Side-chain swaps in a minibinder against Dred_0776

A lone phenylalanine is the only aromatic residue at the site studied here on the UPF0473 protein Dred_0776 from Desulforamulus reducens. The rest of the site lies mostly in strands and is rich in aliphatic and acidic side chains.

Target sequence: MPEQDEVITLIDEDGAEHDFNVIDVIEVEGSEYAILLPVEDESDEAVILKFAKDEDDNEILVDIESDEEWEKVADAWEEMVTAEEGE

Starting minibinder, 86 residues: SPLLMEQIQNIRRLLIIILEIKIRRRGKRVRSVDVEAEIRREGDRVIVRFLFRFRLENGEVEEWEALVEIIDGGRRIEIYLRRRRQ

Predicted starting complex, target first:
Amino acid sequence: MPEQDEVITLIDEDGAEHDFNVIDVIEVEGSEYAILLPVEDESDEAVILKFAKDEDDNEILVDIESDEEWEKVADAWEEMVTAEEGE
Amino acid sequence: SPLLMEQIQNIRRLLIIILEIKIRRRGKRVRSVDVEAEIRREGDRVIVRFLFRFRLENGEVEEWEALVEIIDGGRRIEIYLRRRRQ
């Protein structure tokens, strides 16, 4: 089992490095999402990537298109984390 | 370039972690993973094809392919994932 505190460094379009922990993969309303949290407090928000299907049934990782969807997924994750000990 | 190779390695590690979590949520445990990579340059993009071979504790092997397109010197990255049928 891999360690959950492993840090992943992603490089943005300006060459700046941003460190994240991959915290979870969750399912909300039939779609799966990867949840990444910044290691240092260099941003206020989690990064949430959506597993989408293309026309050939391949999965693709994409940004969430709408703020409404992002908020829904973030709220669901927060609720799951709060309740996770009962599962 | 050293920056490009660092990006590719970071994407490799990200994908391993994400896929192991997906496998774990299906009730399976990964013993090890082998990764093969092919890197090719096409104009202004670099295309990386990964084959991940997850060896599970129950003896099964679960394979995933990833196609990663690194565009505009890293300004845009697209990742396509596919579980191989076995």
């Amino acid at each position: 089992m891999p360690e959950q505190d492993e840090v992943i460094t992603l490089i943005d379009e300006d060459g700046a490095e941003h460190d994240f922990n991959v915290i979870d993969v969750i399912e909300v309303e039939g779609s799966e999402y990867a949840i990444l949290l910044p290691v240092e407090d260099e941003s206020d928000e989690a990064v949430i990537l959506k597993f989408a299907k293309d026309e050939d049934d391949n999965e693709i990782l994409v940004d969430i298109e709408s703020d409404e969807e992002w908020e829904k997924v973030a709220d669901a994750w927060e609720e799951m984390v709060t309740a996770e000990e009962g599962e | 370039s050293p920056l490009l190779m660092e990006q590719i390695q970071n994407i490799r590690r990200l994908l391993i972690i994400i896929l192991e979590i997906k496998i774990r949520r299906r009730g399976k445990r990964v013993r090890s993973v082998d990764v093969e990579a092919e890197i090719r340059r096409e104009g202004d993009r670099v295309i990386v094809r990964f084959l991940f071979r997850f060896r599970l504790e129950n003896g099964e092997v679960e394979e995933w392919e990833a196609l990663v397109e690194i565009i505009d010197g890293g300004r845009r990255i697209e990742i396509y994932l596919r579980r191989r049928r076995q």

All structures are computed, and each verdict on binding is a prediction drawn from the modeled interface, not a measurement. Swaps always name binder residues, and each mutant is compared with the reference, the best design up to that point.

The first mutant, Arg25Lys/Tyr80Asn, alters helix 1 and strand 4 of a starting design that cannot be placed reliably on the target, so neither old residue has assignable contacts. Predicted affinity is about the same, and the start remains the reference. The mutant's placement is also uncertain.

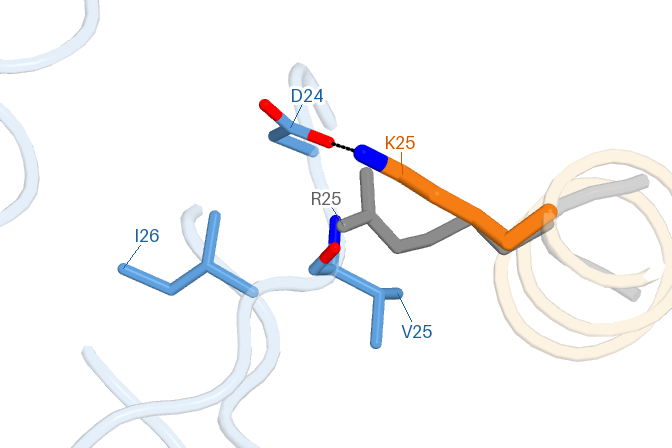
Arg25Lys with target Asp24, Val25 and Ile26; the old side chain is gray, the new one orange and the target's residues blue. Dashes in these pictures mark polar contacts in a single prediction; the text counts only contacts that most of the models share.

Arg29Pro/Ser32Gly changes a loop and strand 1, again with no dependable prior contacts. A slight predicted gain makes this the reference. Neither new residue touches the target consistently, so contacts do not explain the gain.

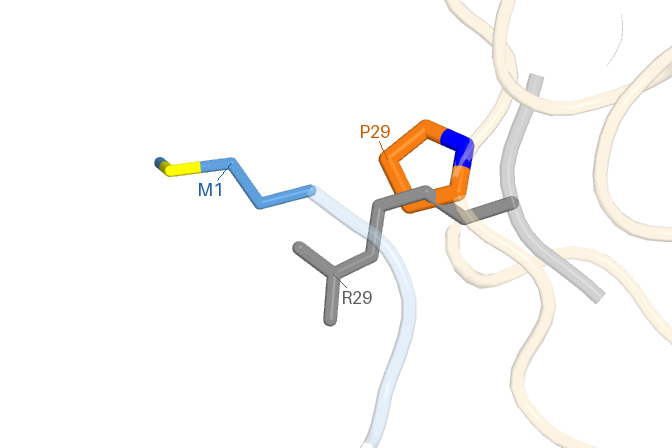
Arg29Pro with target Met1.

Ile17Ala shortens a helix residue that rests against target Glu6, Ile8 and Val22. The swap is computed to be roughly neutral and is not kept. The binder's position becomes uncertain, however, which suggests that the larger side chain helps seat the helix.

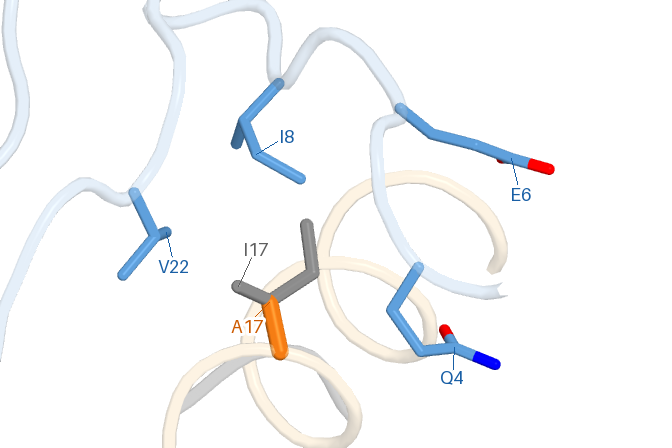
Ile17Ala with target Gln4, Glu6, Ile8 and Val22.

In Arg12Glu/Arg13Gln/Glu20Thr/Glu78Pro, only Arg13 has steady contacts beforehand, hydrogen bonding to the backbone of target Val7 and lying against Ile8. Predicted affinity is higher, and all four swaps are carried forward. Gln13 hydrogen bonds to target Glu6 and still meets Ile8, Pro78 reaches target Ile60, and Glu12 and Thr20 find no steady partner. Binder Trp64 gains contact with target Glu59, while binder Arg82 loses a hydrogen bond to target Asn58. Proline plausibly suits a nonpolar neighbor better than glutamate does, but no single swap can be credited.

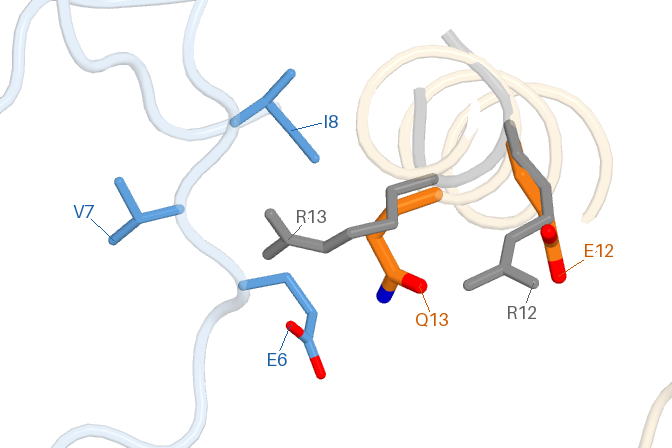
Arg13Gln and Arg12Glu with target Glu6, Val7 and Ile8.

Ile21Asp/Gly73Leu replaces a helix residue packed against target Asp24 and Val25 and a loop glycine that grazes target Ile11 and Asp12. The predicted loss is large, and the reference stands. No reliable binding mode remains. Repulsion between the new aspartate and target Asp24 is a likely cause, although added bulk in the loop may contribute.

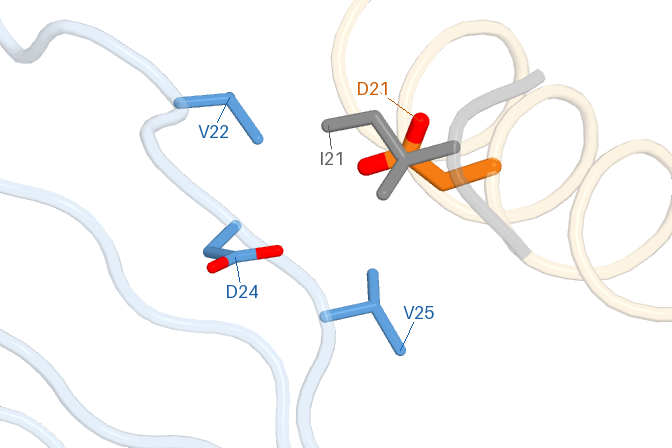
Ile21Asp with target Val22, Asp24 and Val25.

Leu15Tyr/Tyr80Trp enlarges two residues: Leu15 brushes target Leu61, and Tyr80 lies on target Ile60. The pair is computed to be strongly unfavorable and is dropped. The complex is no longer well defined, perhaps because one or both larger side chains do not fit.

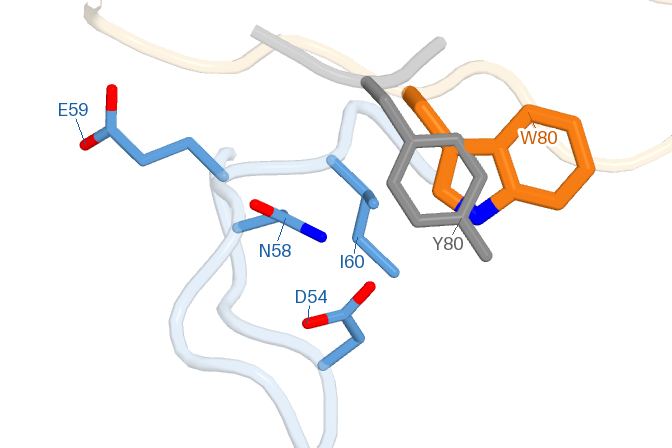
Tyr80Trp with target Asp54, Asn58, Glu59 and Ile60.

Ile79Leu alters a strand 4 residue that meets target Leu61 through both packing and a backbone hydrogen bond. Predicted affinity is lower, so isoleucine stays. Leu79 holds no steady contact, and neighboring Tyr80 loses target Ile60. Isoleucine's branch near the backbone favors strand geometry and probably supports the pairing with the target's strand.

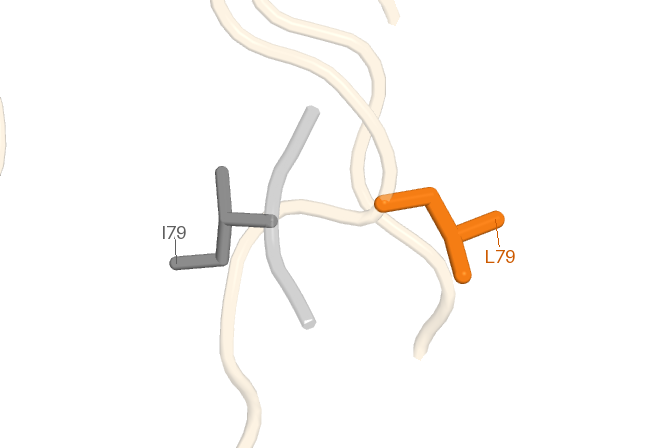
Ile79Leu, with the old binder laid onto the new pose and no target residue close enough to draw.

Asn10Tyr replaces a helix residue that sits against target Thr9 and hydrogen bonds to its backbone. A large predicted loss leaves the reference unchanged. The binder has no dependable placement, suggesting that a ring is too bulky for this close approach to the target's backbone.

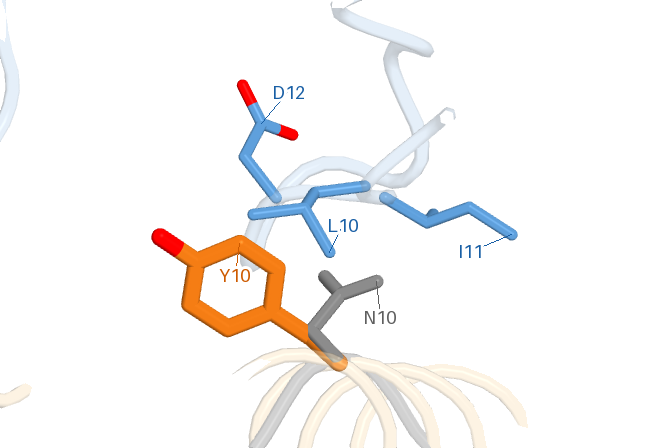
Asn10Tyr with target Leu10, Ile11 and Asp12, the old binder laid onto the new pose.

Ile21Leu reshapes the side chain lying against target Asp24 and Val25. The swap is computed to be slightly favorable and enters the reference. Leucine keeps both contacts, and binder Arg25, one turn along, now touches target Ile26. The different branching may let this end of the helix settle a little better.

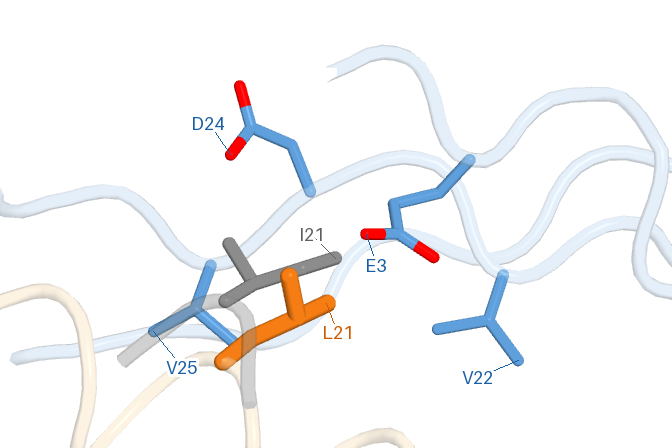
Ile21Leu with target Glu3, Val22, Asp24 and Val25.

Ile17Asn puts an amide where isoleucine contacts target Ile8 and Val22. Predicted affinity is slightly lower, and the swap is discarded. Asn17 keeps target Val22 but trades Ile8 for Gln4, while binder Arg25 shifts a salt bridge from target Glu27 to Asp24. A short polar group probably covers the nonpolar patch less well.

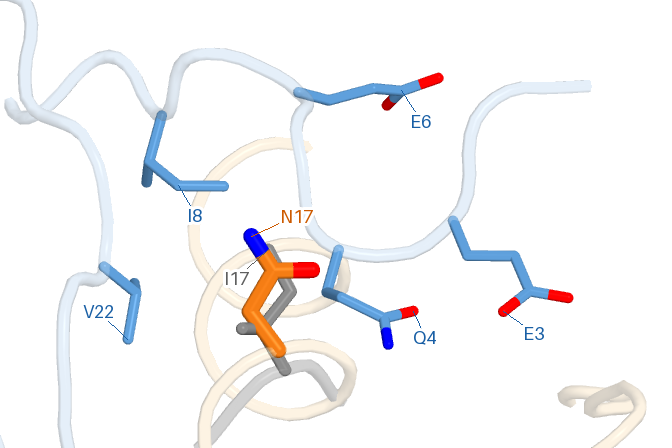
Ile17Asn with target Gln4, Ile8 and Val22 among the residues drawn.

Leu81Ile changes a strand 4 residue that touches target Phe51 and pairs its backbone with target Glu59. There is essentially no predicted change, and leucine is retained. Isoleucine preserves both interactions and adds packing against Glu59, but binder Trp64 loses that same partner, so gains and losses may cancel.

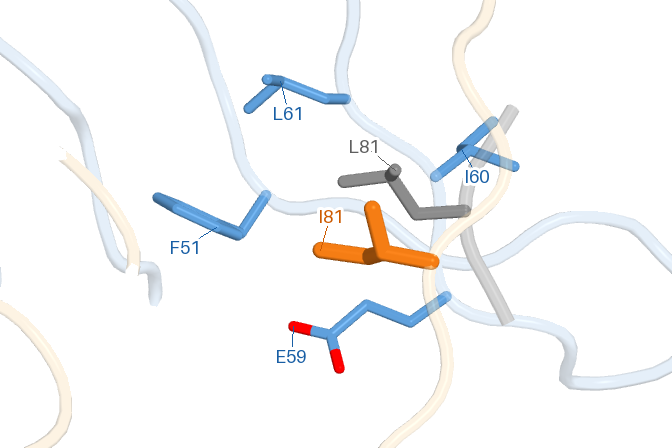
Leu81Ile with target Phe51, Glu59, Ile60 and Leu61.

Gln13Glu/Ile17Gln alters two helix residues that share target Ile8, with Ile17 also touching target Val22. The pair is computed to be about neutral and is not adopted. Glu13 sits near the like charge of target Glu6, whereas Gln17 keeps the old partners, adds target Gln4 and hydrogen bonds to the Glu6 backbone. Glutamine's reach may offset the repulsion.

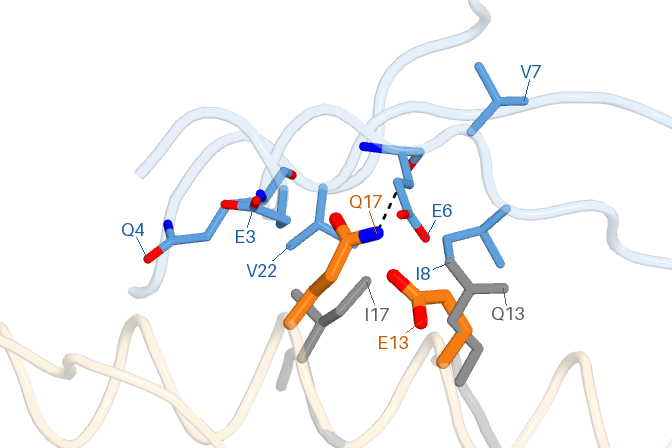
Ile17Gln and Gln13Glu with target residues including Gln4, Glu6, Ile8 and Val22.

In Trp64Tyr/Leu81Ile, the old tryptophan on strand 3 leans on target Glu59, while Leu81 meets target Phe51 and the Glu59 backbone. The result is a predicted loss, and neither swap is kept. Tyr64 finds no steady partner, and Ile81 retains only its backbone bond. Since Leu81Ile alone is neutral, the smaller ring at 64, or its combination with Ile81, is the likely cause.

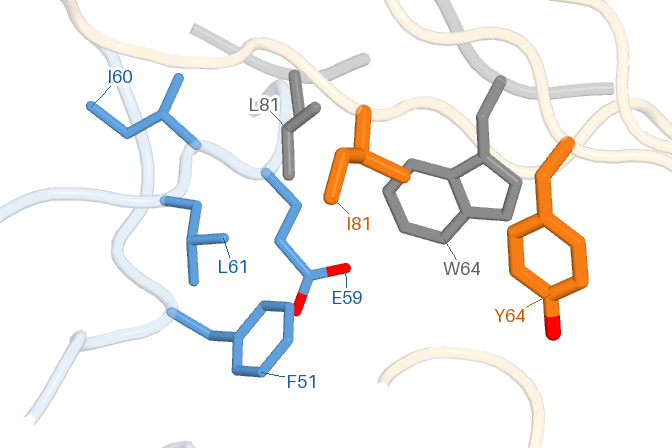
Leu81Ile and Trp64Tyr with target Phe51, Glu59, Ile60 and Leu61.

Asn10Thr/Gly73His replaces the asparagine bonded to the backbone of target Thr9 and a glycine that now has no steady contact. Predicted affinity hardly moves, so the reference stays. Thr10 skims target Ile8, Thr9 and Leu10, and His73 grazes target Asp12 and Glu13. The hydrogen bond appears dispensable, consistent with size being tyrosine's problem at position 10.

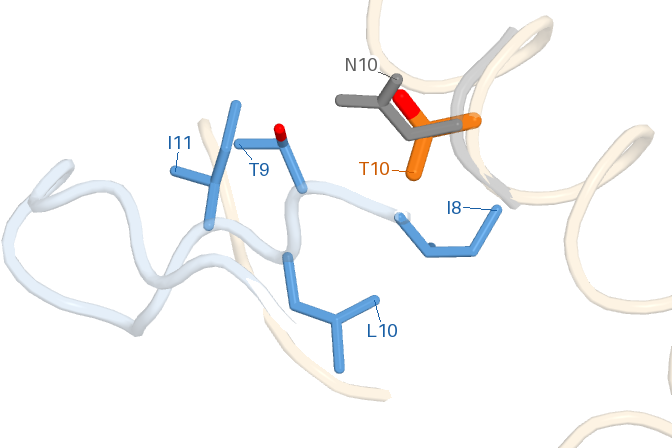
Asn10Thr with target Ile8, Thr9, Leu10 and Ile11.

Lys22Arg exchanges a helix residue that forms salt bridges with target Glu32 and Glu59 and rests on Phe51. Predicted affinity is higher, and the mutant becomes the reference. Arginine retains these interactions and also packs against Glu32, while binder Tyr80 gains target Asn58. The broad, flat guanidinium group probably fits better between the carboxylates and beside the aromatic ring.

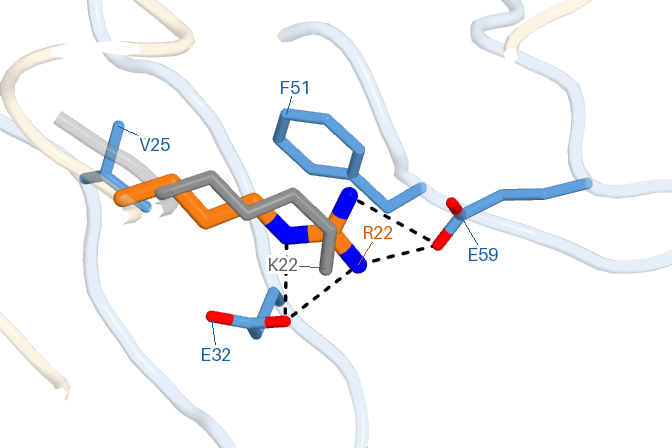
Lys22Arg with target Val25, Glu32, Phe51 and Glu59.

Leu3Pro/Gln13Arg changes a loop residue in faint contact with target Ile11 and a glutamine that hydrogen bonds to target Glu6 and touches Ile8. The pair is computed to be favorable and is carried forward. Pro3 has no steady partner, but binder Pro2 now lies on target Ile11 and Glu17, and binder Arg13 and Ile16 meet the target's own Pro2. Better packing of both chains' N-terminal segments may explain the gain, though the swaps' shares are unresolved.

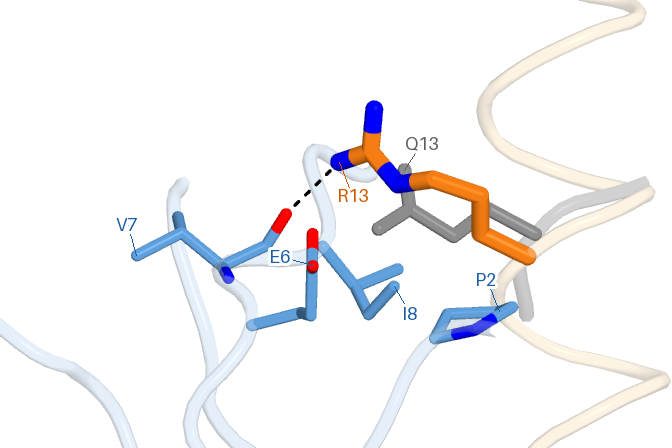
Gln13Arg with target Pro2, Glu6, Val7 and Ile8.

Arg13Lys/Arg22Leu replaces one arginine on target Pro2 and another that bridges target Glu32 and Glu59 beside Phe51. Predicted affinity is far lower, and both arginines stay. The binder shifts, with Lys13 on target Ile8 and Leu22 against target Val25, Glu32 and Phe51. Leucine cannot form the salt bridges, which probably drives the loss, although Lys13 may share responsibility.

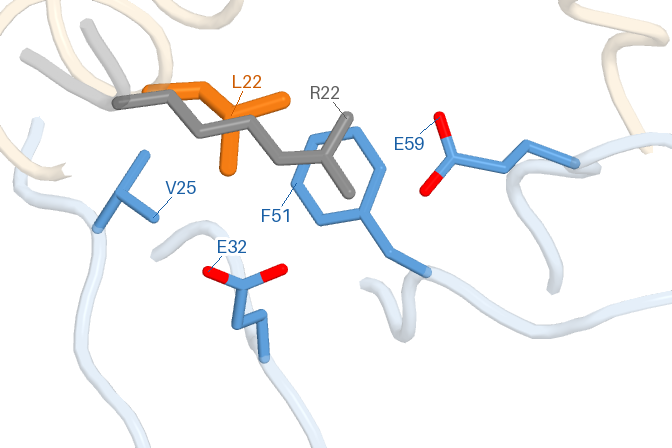
Arg22Leu with target Val25, Glu32, Phe51 and Glu59.

Leu21Tyr/Leu81Ile alters the helix leucine against target Gln4, Asp24 and Val25 and the strand leucine at target Phe51 and Glu59. This mutant brings a large predicted loss and is set aside. Its placement is unreliable, plausibly because tyrosine is too large for the space at position 21.

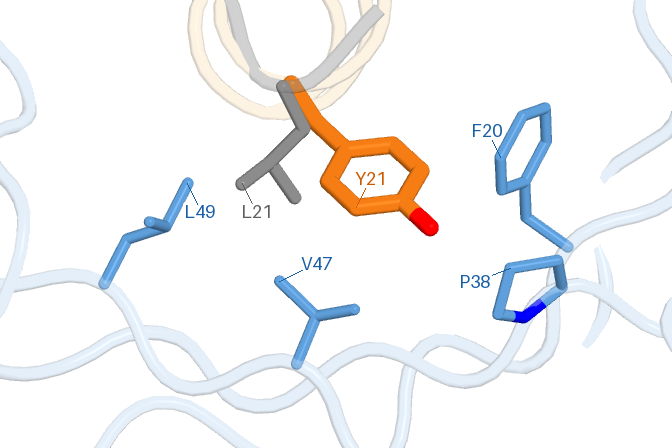
Leu21Tyr with target Phe20, Pro38, Val47 and Leu49, the old binder laid onto the new pose.

Leu81Ile is next made alone in the current reference, where leucine still meets target Phe51 and the Glu59 backbone. Predicted affinity is about unchanged, and leucine remains. Isoleucine again keeps those contacts and adds packing on Glu59, which points to Tyr21 as the main source of the preceding loss.

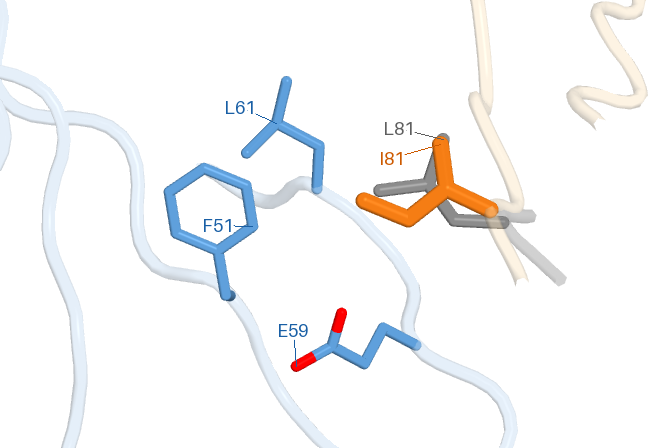
Leu81Ile with target Phe51, Glu59 and Leu61.

The best design overall is Leu3Pro/Arg12Glu/Glu20Thr/Ile21Leu/Lys22Arg/Arg29Pro/Ser32Gly/Glu78Pro, with position 13 back at its original arginine. Its predicted affinity is far higher than that of the start, and its interface is modeled with confidence.

Final sequence: SPPLMEQIQNIERLLIIILTLRIRRRGKPVRGVDVEAEIRREGDRVIVRFLFRFRLENGEVEEWEALVEIIDGGRRIPIYLRRRRQ

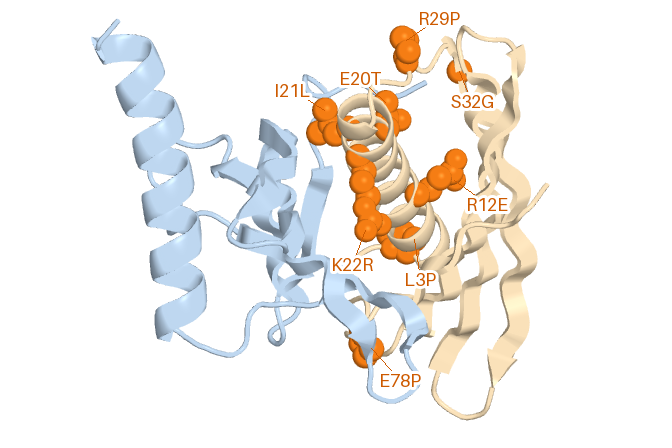
The whole final complex, with the target pale blue, the binder pale orange and side chains that differ from the start as orange spheres.

The predictions favor a binder that lays a helix across this target's strands and pairs a strand with the backbone of target Glu59 and Leu61. On the helix, aliphatic residues at binder positions 14, 17 and 18 cover target Ile8, Val22, Ala34 and Phe51, although 17 is fairly tolerant. Leucine is slightly preferred to isoleucine at 21, and position 10 suits a small polar residue. Arginine is favored at 22, between target Glu32 and Glu59 and against Phe51, with binder Arg25 engaging target Glu27 and Glu32. Position 13 shows no clear preference.

Along the binder's strands, the predictions favor isoleucine at 79 and either leucine or isoleucine at 81, and they support keeping Tyr80 and Trp64. Loop prolines at 3, 29 and 78 accompany predicted gains, but only alongside other swaps. The clearest things to avoid are tyrosine at 10 or 21 and leucine at 79. Combined swaps also argue against an acid at 21, loss of the positive charge at 22, and enlarging 15 and 80 together.